# Side-chain swaps in a nanobody designed against a plastocyanin-like domain

The target was a plastocyanin-like domain-containing protein from Actinomycetes.

Target sequence: MGELTSIGYNGQPLRPPFRPVSPPEPVLVDLTALFPREPHRTGRYHPHGLQMHKVVNGTLSCWGLCEQGDWWGLVTYDISYGPKRKAVTHWVPAWTLKRT

Starting nanobody (VHH), numbered sequentially: QVQLQESGGGLVQAGGSLRLSCAASGTIDSIFFMGWYRQAPGKERELVAGIDSRGTAYYADSVKSRFTISRDNAKNTVYLQMNSLKPEDTAVYYCAAITERDFGKRYWGQGTQVTVSS

The two are predicted to dock like this:
């Protein structure tokens, strides 16, 4: 996908909406922010359950500006469950990411 | 607490090769990422090559096809094979590591000088 450029409401050029990160860079992803628990939950802890309420290591491959003007990051990270891990790649809000 | 020791830097003619090594020691549980950064005078440190816990290698565009990163998990050591070296590759090369447990902390080696003469 090439660089996208447009004109803003005030007649000024808009910034390009995508900034690739090459090579991909290590980053922390706050899954607790991405996937908050439902309020008032009383479920029992399961040590081998999906490891969703953690900060995890991942890699950032692209910054992207959404239609509302907010920055997002394209990240890849693993979700662990029991002895298994599964990679997830998706866009997340920039505020859920921290530099390592 | 992780210590990183680089070796293999030096002076080489353009078109030559060098192999850098970085051994990790100390309190190591499992390595999420190991990689090489470089810093030339007056420039910011940049990621040159990295390898993650799945074995996926990442390369800066400027070194693709010339450099190869590999890892020996038994020794917690990464290697950077640098072929077809150019004067613009001249920099201090730093090893870096991130462990699965030490969130927010990147460990650095002391750096090794690579100088490529024309």
């Amino acid at each position: 996908m090439g660089e996208l450029t447009s004109i803003g409401y005030n007649g000024q050029p808009l910034r390009p909406p995508f900034r690739p990160v090459s090579p991909p860079e290590p980053v922390l992803v706050d899954l607790t922010a991405l996937f908050p628990r439902e309020p008032h939950r009383t479920g029992r802890y399961h040590p081998h359950g999906l490891q969703m309420h953690k900060v995890v290591n991942g890699t950032l491959s692209c910054w992207g500006l959404c239609e509302q003007g907010d920055w997002w990051g394209l990240v890849t990270y693993d979700i662990s469950y029991g002895p298994k891990r599964k990679a997830v790649t998706h866009w997340v809000p920039a505020w859920t990411l921290k530099r390592t | 607490q992780v210590q990183l020791q680089e070796s293999g830097g030096g002076l080489v003619q353009a078109g030559g090769s060098l192999r850098l090594s970085c051994a990790a020691s100390g309190t190591i549980d499992s390595i999420f990422f190991m990689g090489w950064y470089r810093q030339a005078p007056g420039k910011e440190r940049e990621l040159v090559a990295g390898i993650d816990s799945r074995g996926t290698a990442y390369y800066a565009d400027s070194v693709k096809s010339r450099f190869t990163i590999s890892r020996d998990n038994a020794k917690n050591t990464v290697y950077l094979q640098m072929n077809s070296l150019k004067p613009e590759d001249t920099a201090v090369y730093y090893c870096a590591a991130i462990t699965e447990r030490d969130f927010g902390k990147r460990y650095w080696g002391q750096g090794t000088q690579v100088t490529v003469s024309s």

All structures and outcomes described here came from prediction, and none was measured in a laboratory.

## Tyr58Phe

The binder's Tyr58, in CDR2, rested against Pro24 in a target loop. In silico, swapping it for phenylalanine left affinity about the same, and the starting design remained the baseline. Phe58 kept the Pro24 contact and also reached the target's Thr59. The tyrosine hydroxyl therefore seemed to contribute little.

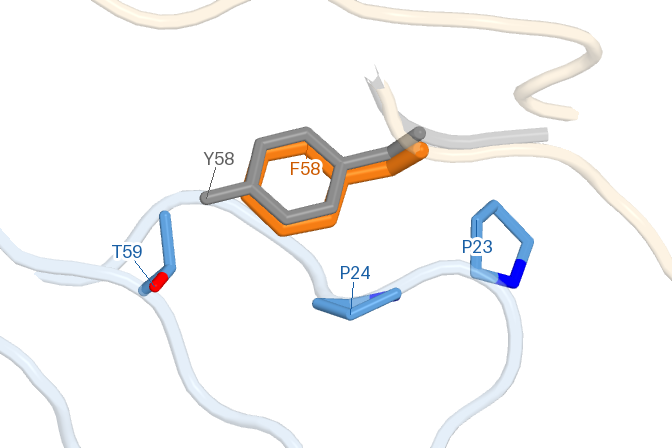
Tyr58Phe beside target Pro23, Pro24 and Thr59, with the old side chain in gray, the new one in orange and target residues in blue. The close-ups each come from a single predicted structure, whose polar contacts are dashed; only those that persist from model to model count as bonds in the text.

## Ile98Trp and Phe103Arg

In CDR3, Ile98 touched the target's Pro26 and Thr100, while Phe103 covered target Leu28, Val55, Val56 and Asn57. Predicted binding by the double mutant trailed that of the baseline, and it was set aside. It could not be placed reliably on the target. Either the bulk of tryptophan or a charge on a largely nonpolar patch might have been responsible.

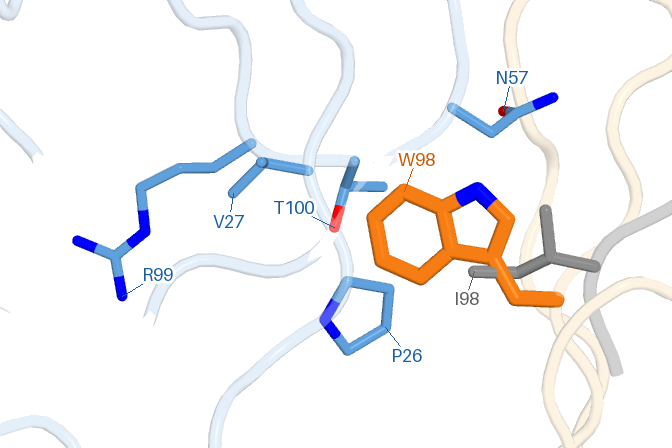
Ile98Trp with target Pro26, Val27, Asn57, Arg99 and Thr100.

## Phe103Thr

Phe103, lying across the target's Leu28 and Val55 to Asn57, was next swapped alone. Under Phe103Thr, computed affinity rose, and this mutant became the baseline. Thr103 touched only target Leu28 and Val55. Since the smaller footprint fared better, the aromatic ring may have been an awkward fit on this strand surface.

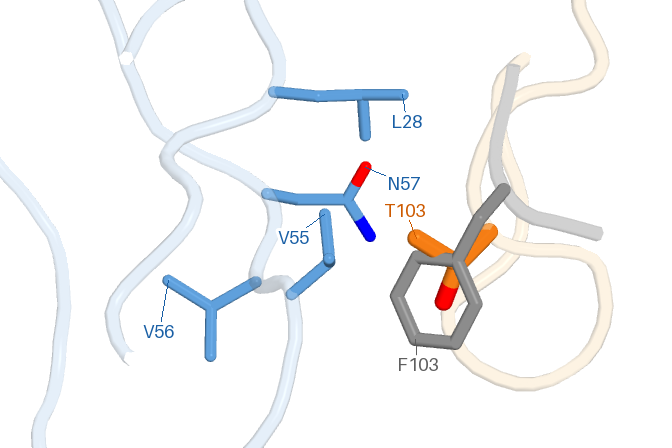
Phe103Thr with target Leu28, Val55, Val56 and Asn57.

## Phe32Val and Phe33Tyr

In CDR1, Phe32 lay against the target's Asn57 and Gly58, and Phe33 against its Pro26. Engineered into the baseline, the two swaps greatly loosened predicted binding and were not kept. No dependable binding geometry emerged. Removing the ring at position 32 seemed a larger disturbance than adding a hydroxyl at 33, but this mutant could not separate the two.

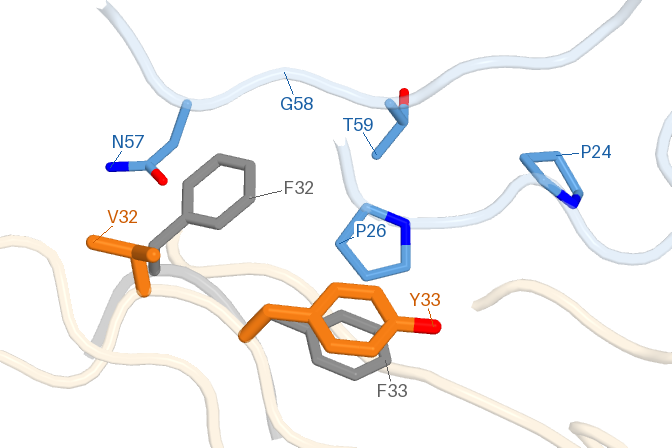
Phe32Val and Phe33Tyr with target Pro24, Pro26, Asn57, Gly58 and Thr59.

## Phe32Trp

Phe32, the ring over target Asn57 and Gly58, was enlarged to tryptophan. The computed outcome was flat for binding, so the baseline stood. Trp32 extended the contact to target Pro26 and Thr59. The binder's Tyr58 also reached that threonine, while Ile98 lost touch with target Thr100. The site apparently had room for a larger ring without rewarding it.

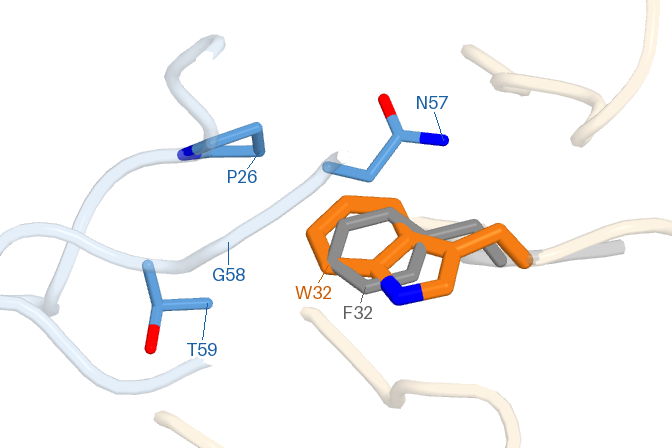
Phe32Trp with target Pro26, Asn57, Gly58 and Thr59.

## Tyr58Met and Ile98Leu

Tyr58 sat on the target's Pro24, and Ile98 on its Pro26 and Thr100. In silico, swapping them for methionine and leucine lowered affinity, and neither swap was retained. The mutant's position on the target was uncertain. Both new side chains were nonpolar, so shape or flexibility may have mattered, though neither could be singled out.

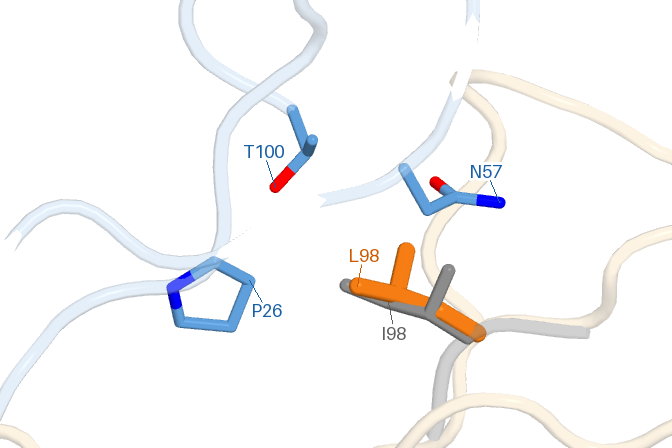
Ile98Leu with target Pro26, Asn57 and Thr100.

## Tyr58Pro and Tyr59Val

Tyr58 contacted target Pro24, whereas its CDR2 neighbor Tyr59 only grazed target Ser22 and Pro23. Modelled binding by this mutant surpassed that of the baseline, and both swaps were carried forward. Pro58 nestled against both Pro23 and Pro24, while Val59 stayed as peripheral as the tyrosine had been. A compact, rigid ring plausibly suited the target's proline-rich loop, but the gain belonged to the pair.

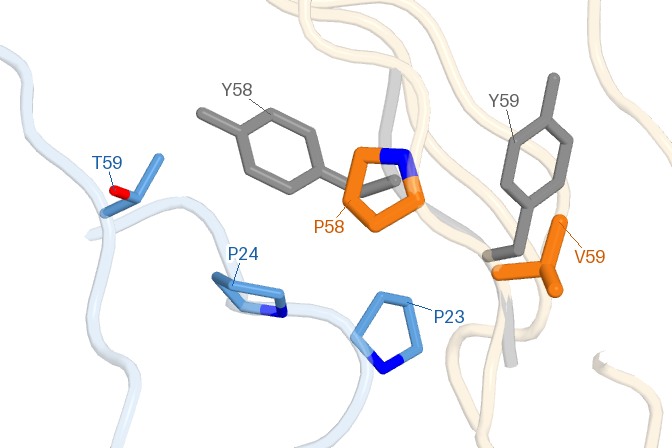
Tyr58Pro and Tyr59Val with target Pro23, Pro24 and Thr59.

## Ser53Arg and Glu100Asp

Ser53 in CDR2 had no lasting contact with the target, and Glu100 in CDR3 formed a salt bridge with target Arg85. Under the two swaps, predicted affinity moved upward, giving a new baseline.

Arg53 formed a salt bridge with target Asp78 and lay against target Arg85 despite their like charges. Asp100 kept the bridge to Arg85 and added a hydrogen bond to target Asn57. The backbone of the binder's Thr99 also bonded to Asn57, while Ile98 lost its contact with target Thr100. The added polar pairings probably explained the gain, although the share of each swap was unresolved.

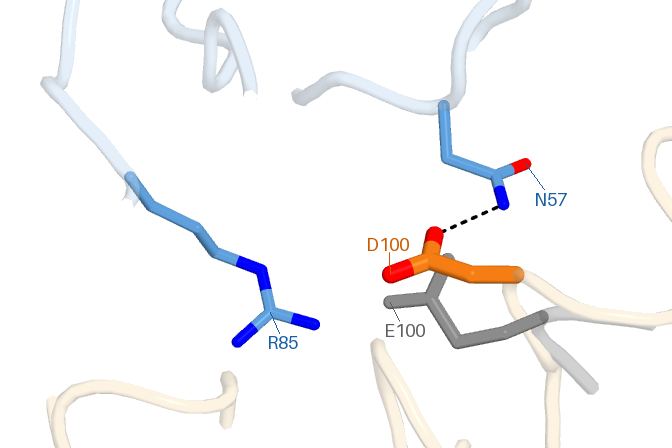
Glu100Asp with target Asn57 and Arg85.

## Phe33Ser and Arg53Met

Phe33 covered target Pro26, and Arg53 paired with target Asp78 alongside Arg85. Introduced together, serine and methionine sharply loosened modelled binding, and the baseline was unchanged. The prediction gave no trustworthy arrangement of the complex. The mutant lacked both a ring to cover the proline and a charge to meet the aspartate, and either loss could have been costly.

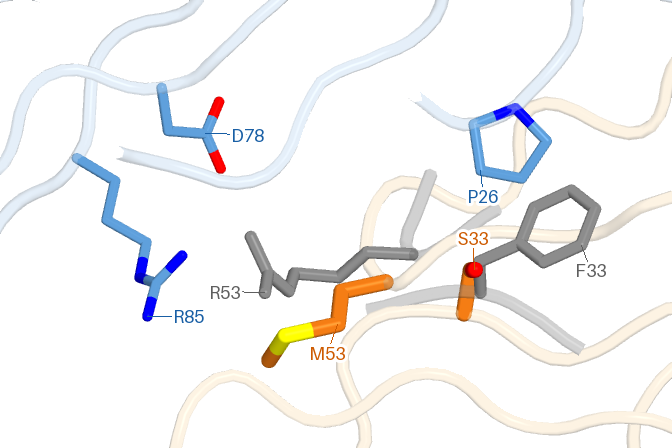
Arg53Met and Phe33Ser with target Pro26, Asp78 and Arg85.

## Thr103Leu

In the baseline at this stage, Thr103 contacted only target Val55. The computed outcome of swapping it for leucine was positive for binding, and Leu103 was adopted. It touched target Leu28 as well as Val55, and the binder's Arg106 gained a hydrogen bond to the backbone of target Thr100. A medium-sized aliphatic side chain seemed to match this nonpolar patch better than either the short, polar threonine or the original ring.

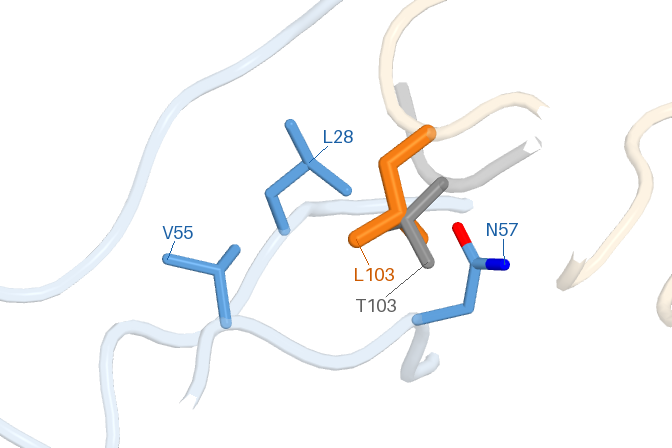
Thr103Leu with target Leu28, Val55 and Asn57.

## Phe33Tyr

Phe33, which rested on target Pro26, was swapped alone for tyrosine. In silico, affinity was essentially unaltered, and the baseline kept phenylalanine. Tyr33 preserved the proline contact and also touched target Thr59. Either ring appeared adequate, which pointed to Phe32Val as the likelier cause of the earlier loss with the CDR1 pair.

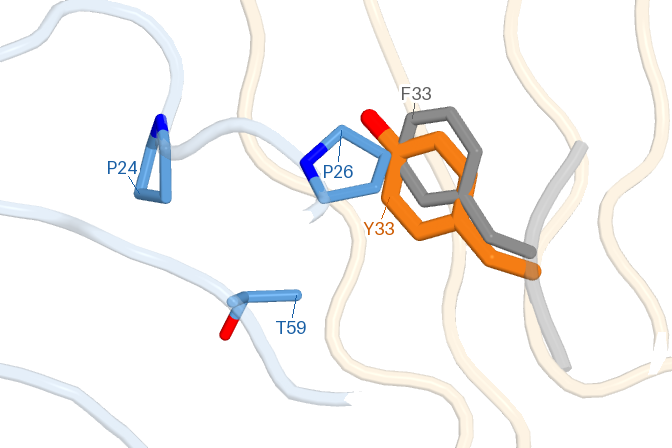
Phe33Tyr with target Pro24, Pro26 and Thr59.

## Phe33Tyr and Val59Ile

The same swap over target Pro26 was combined with one at Val59, which lightly brushed target Ser22 and Pro23. Predicted binding by this mutant fell behind that of the baseline, and it was dropped. Tyr33 again met target Pro26 and Thr59, and Ile59 remained marginal. Because Phe33Tyr alone had been neutral, isoleucine was the probable cause, though the contacts did not show why.

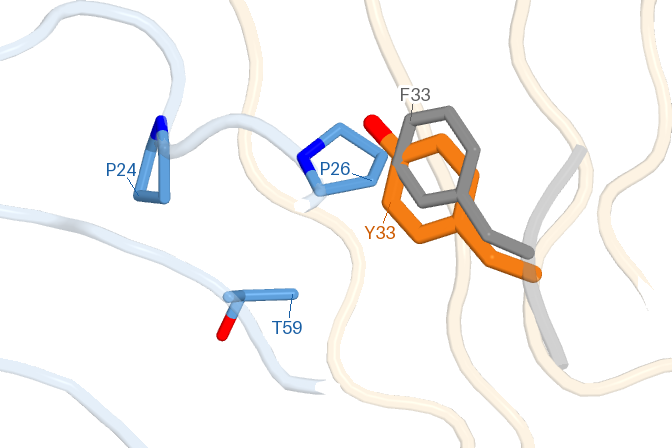
Phe33Tyr with target Pro24, Pro26 and Thr59.

## Arg106Asn

Arg106 in CDR3 lay along Thr100, the last residue of the target sequence, and hydrogen-bonded to it, including to its backbone. Under Arg106Asn, computed affinity declined, so arginine stayed. Asn106 hardly reached the threonine. The shorter, neutral side chain presumably could not reproduce arginine's bonding across this gap.

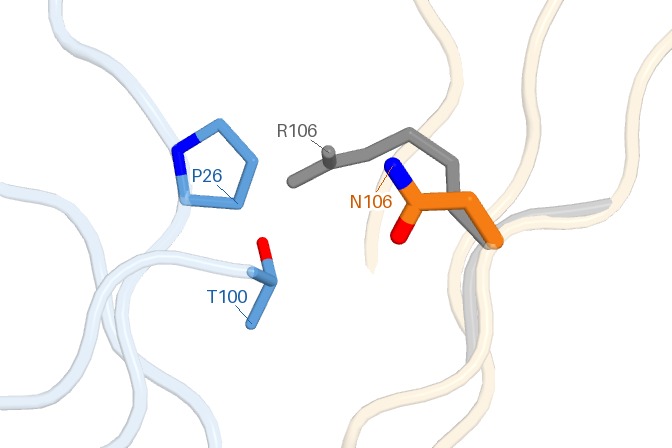
Arg106Asn with target Pro26 and Thr100.

## Arg106Gln

Arg106, with its hydrogen bonds to target Thr100, was then swapped for glutamine. Placed in the baseline, this swap loosened predicted binding severely and was also discarded. Gln106 made only glancing contact with the threonine, and the binder shifted on the target. Neither amide replaced arginine, suggesting that its long reach and charged guanidinium group helped anchor this edge of the interface.

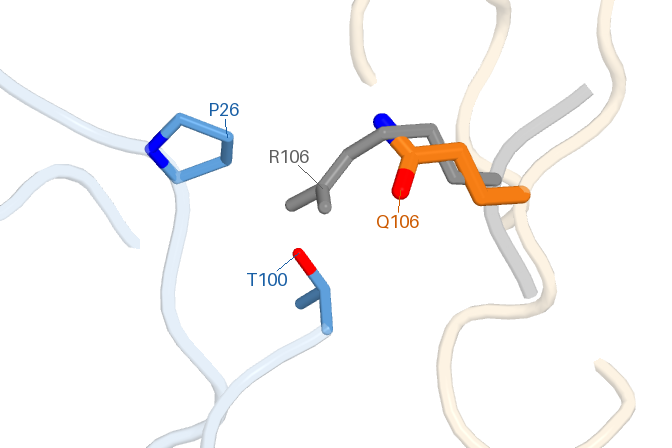
Arg106Gln with target Pro26 and Thr100.

## Val59Tyr

Val59, at the fringe of target Ser22 and Pro23, was returned to the original tyrosine. The computed outcome was negative for binding, and valine was retained. Tyr59 was equally peripheral, but the binder's framework residue Asp61 no longer rested against Ser22. With isoleucine also disfavored, a small side chain here may have helped indirectly, by letting neighboring residues settle against the target loop.

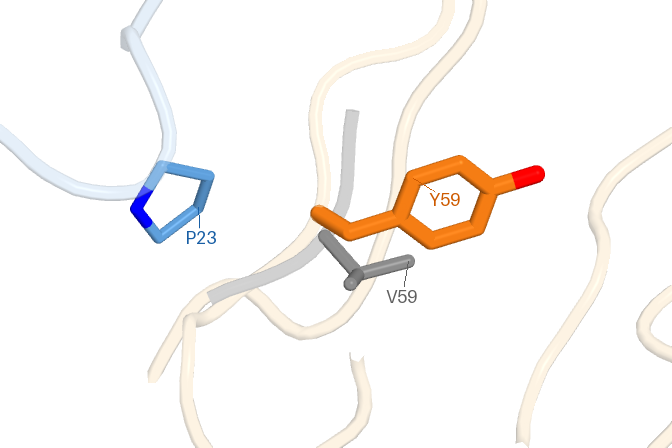
Val59Tyr with target Pro23.

## Phe32Val

Phe32, which now spanned target Asn57, Gly58 and Thr59, was swapped alone for valine. In silico, affinity dropped steeply, and the baseline held. Val32 only skimmed target Asn57 and Asp78, and the binder's Asp100 lost its hydrogen bond to Asn57. Glycine leaves the backbone exposed, and a broad ring probably covered that surface in a way valine could not.

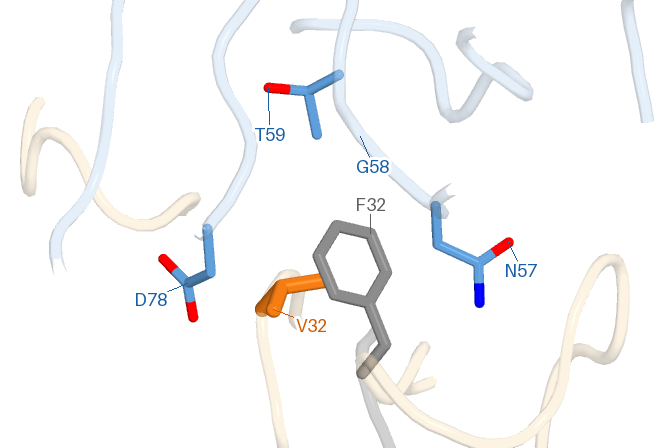
Phe32Val with target Asn57, Gly58, Thr59 and Asp78.

## Phe32His

The same ring over target Asn57 to Thr59 was swapped for histidine. Modelled binding by the mutant was weaker than that of the baseline, which kept Phe32. His32 contacted only Asn57, and the binder's Arg53 lost its salt bridge to target Asp78. A small, polar ring seemed a partial substitute, costing less than valine but falling short of phenylalanine and tryptophan.

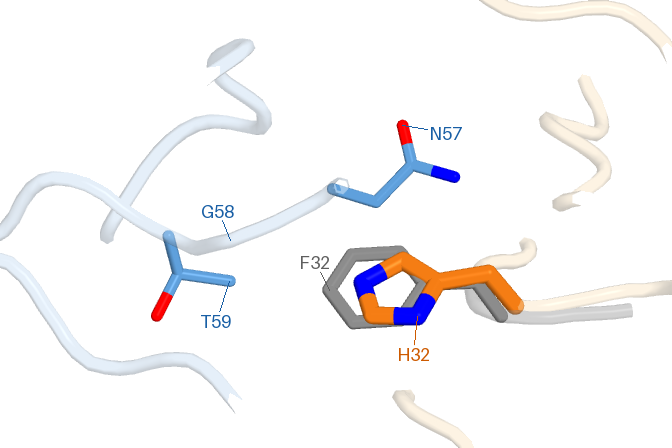
Phe32His with target Asn57, Gly58 and Thr59.

## Arg53Glu

Arg53 bridged to target Asp78 while lying close to the positive charge of target Arg85. Under the charge reversal, predicted affinity fell markedly, and the swap was rejected. Glu53 formed a salt bridge with Arg85 but put a negative charge near Asp78, and the binder's Asp61 again lost its packing against target Ser22. Complementing Asp78 apparently mattered more here than complementing Arg85.

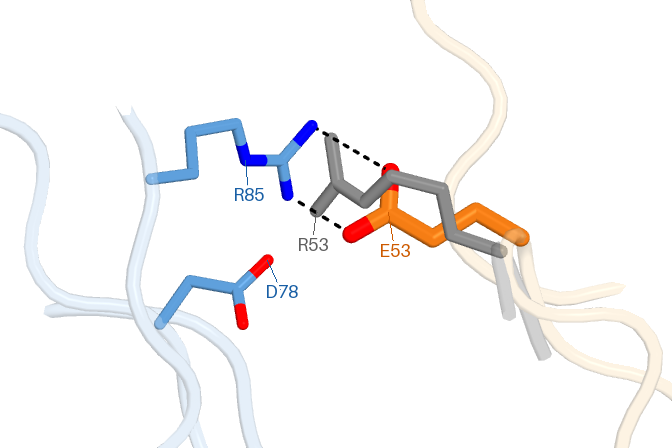
Arg53Glu with target Asp78 and Arg85.

## Arg53Asp and Gly104Tyr

Arg53 paired with target Asp78, and Gly104 in CDR3 came just within reach of target Leu28 and Thr100. Built into the baseline, the two swaps greatly loosened predicted binding and were not adopted. The mutant had no reliable placement on the target. An acid near Asp78 may have been unfavorable, as with glutamate, but crowding or backbone strain from Tyr104 could also have contributed.

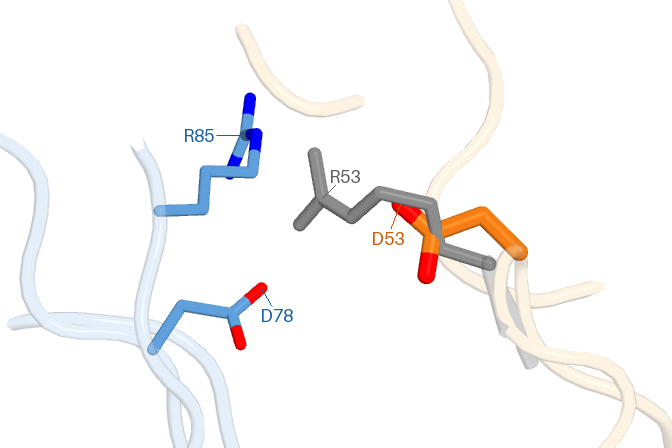
Arg53Asp, laid onto the baseline's pose, with target Asp78 and Arg85.

## The final design

The best design overall was the baseline reached with Thr103Leu. It differed from the start by Ser53Arg, Tyr58Pro, Tyr59Val, Glu100Asp and Phe103Leu. It was predicted to bind far better than the starting nanobody, and its interface was modelled with confidence.

Final sequence: QVQLQESGGGLVQAGGSLRLSCAASGTIDSIFFMGWYRQAPGKERELVAGIDRRGTAPVADSVKSRFTISRDNAKNTVYLQMNSLKPEDTAVYYCAAITDRDLGKRYWGQGTQVTVSS

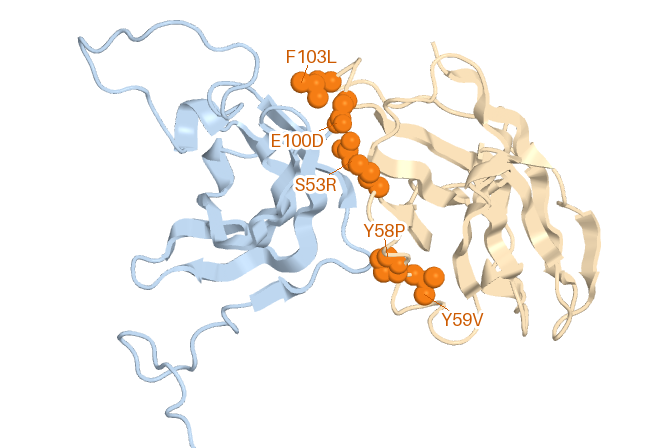
The whole final complex, with the target in pale blue, the binder in pale orange and side chains that differ from the start as orange spheres.

## What the predictions favored against this target

The predictions favored close-fitting nonpolar side chains on the target's strands. These were a large aromatic ring at binder position 32 over target Asn57 to Thr59, phenylalanine or tyrosine at 33 and isoleucine at 98 against target Pro26, and leucine at 103 on target Leu28 and Val55. Along the target's Ser22 to Glu25, the preferred design used Pro58 with a small Val59 beside it, supported by framework residues Leu47 and Asp61.

Among polar contacts, the predictions favored arginine at binder position 53 for target Asp78 and arginine at 106 for target Thr100. In the final model, the binder's Asp100 and the backbone of its Thr99 hydrogen-bonded to target Asn57.

They disfavored a small or polar residue at 32, an acid at 53, a larger side chain at 59 and a neutral amide at 106. Extra contact from a bigger ring at 32 or an added hydroxyl at 33 brought no predicted gain.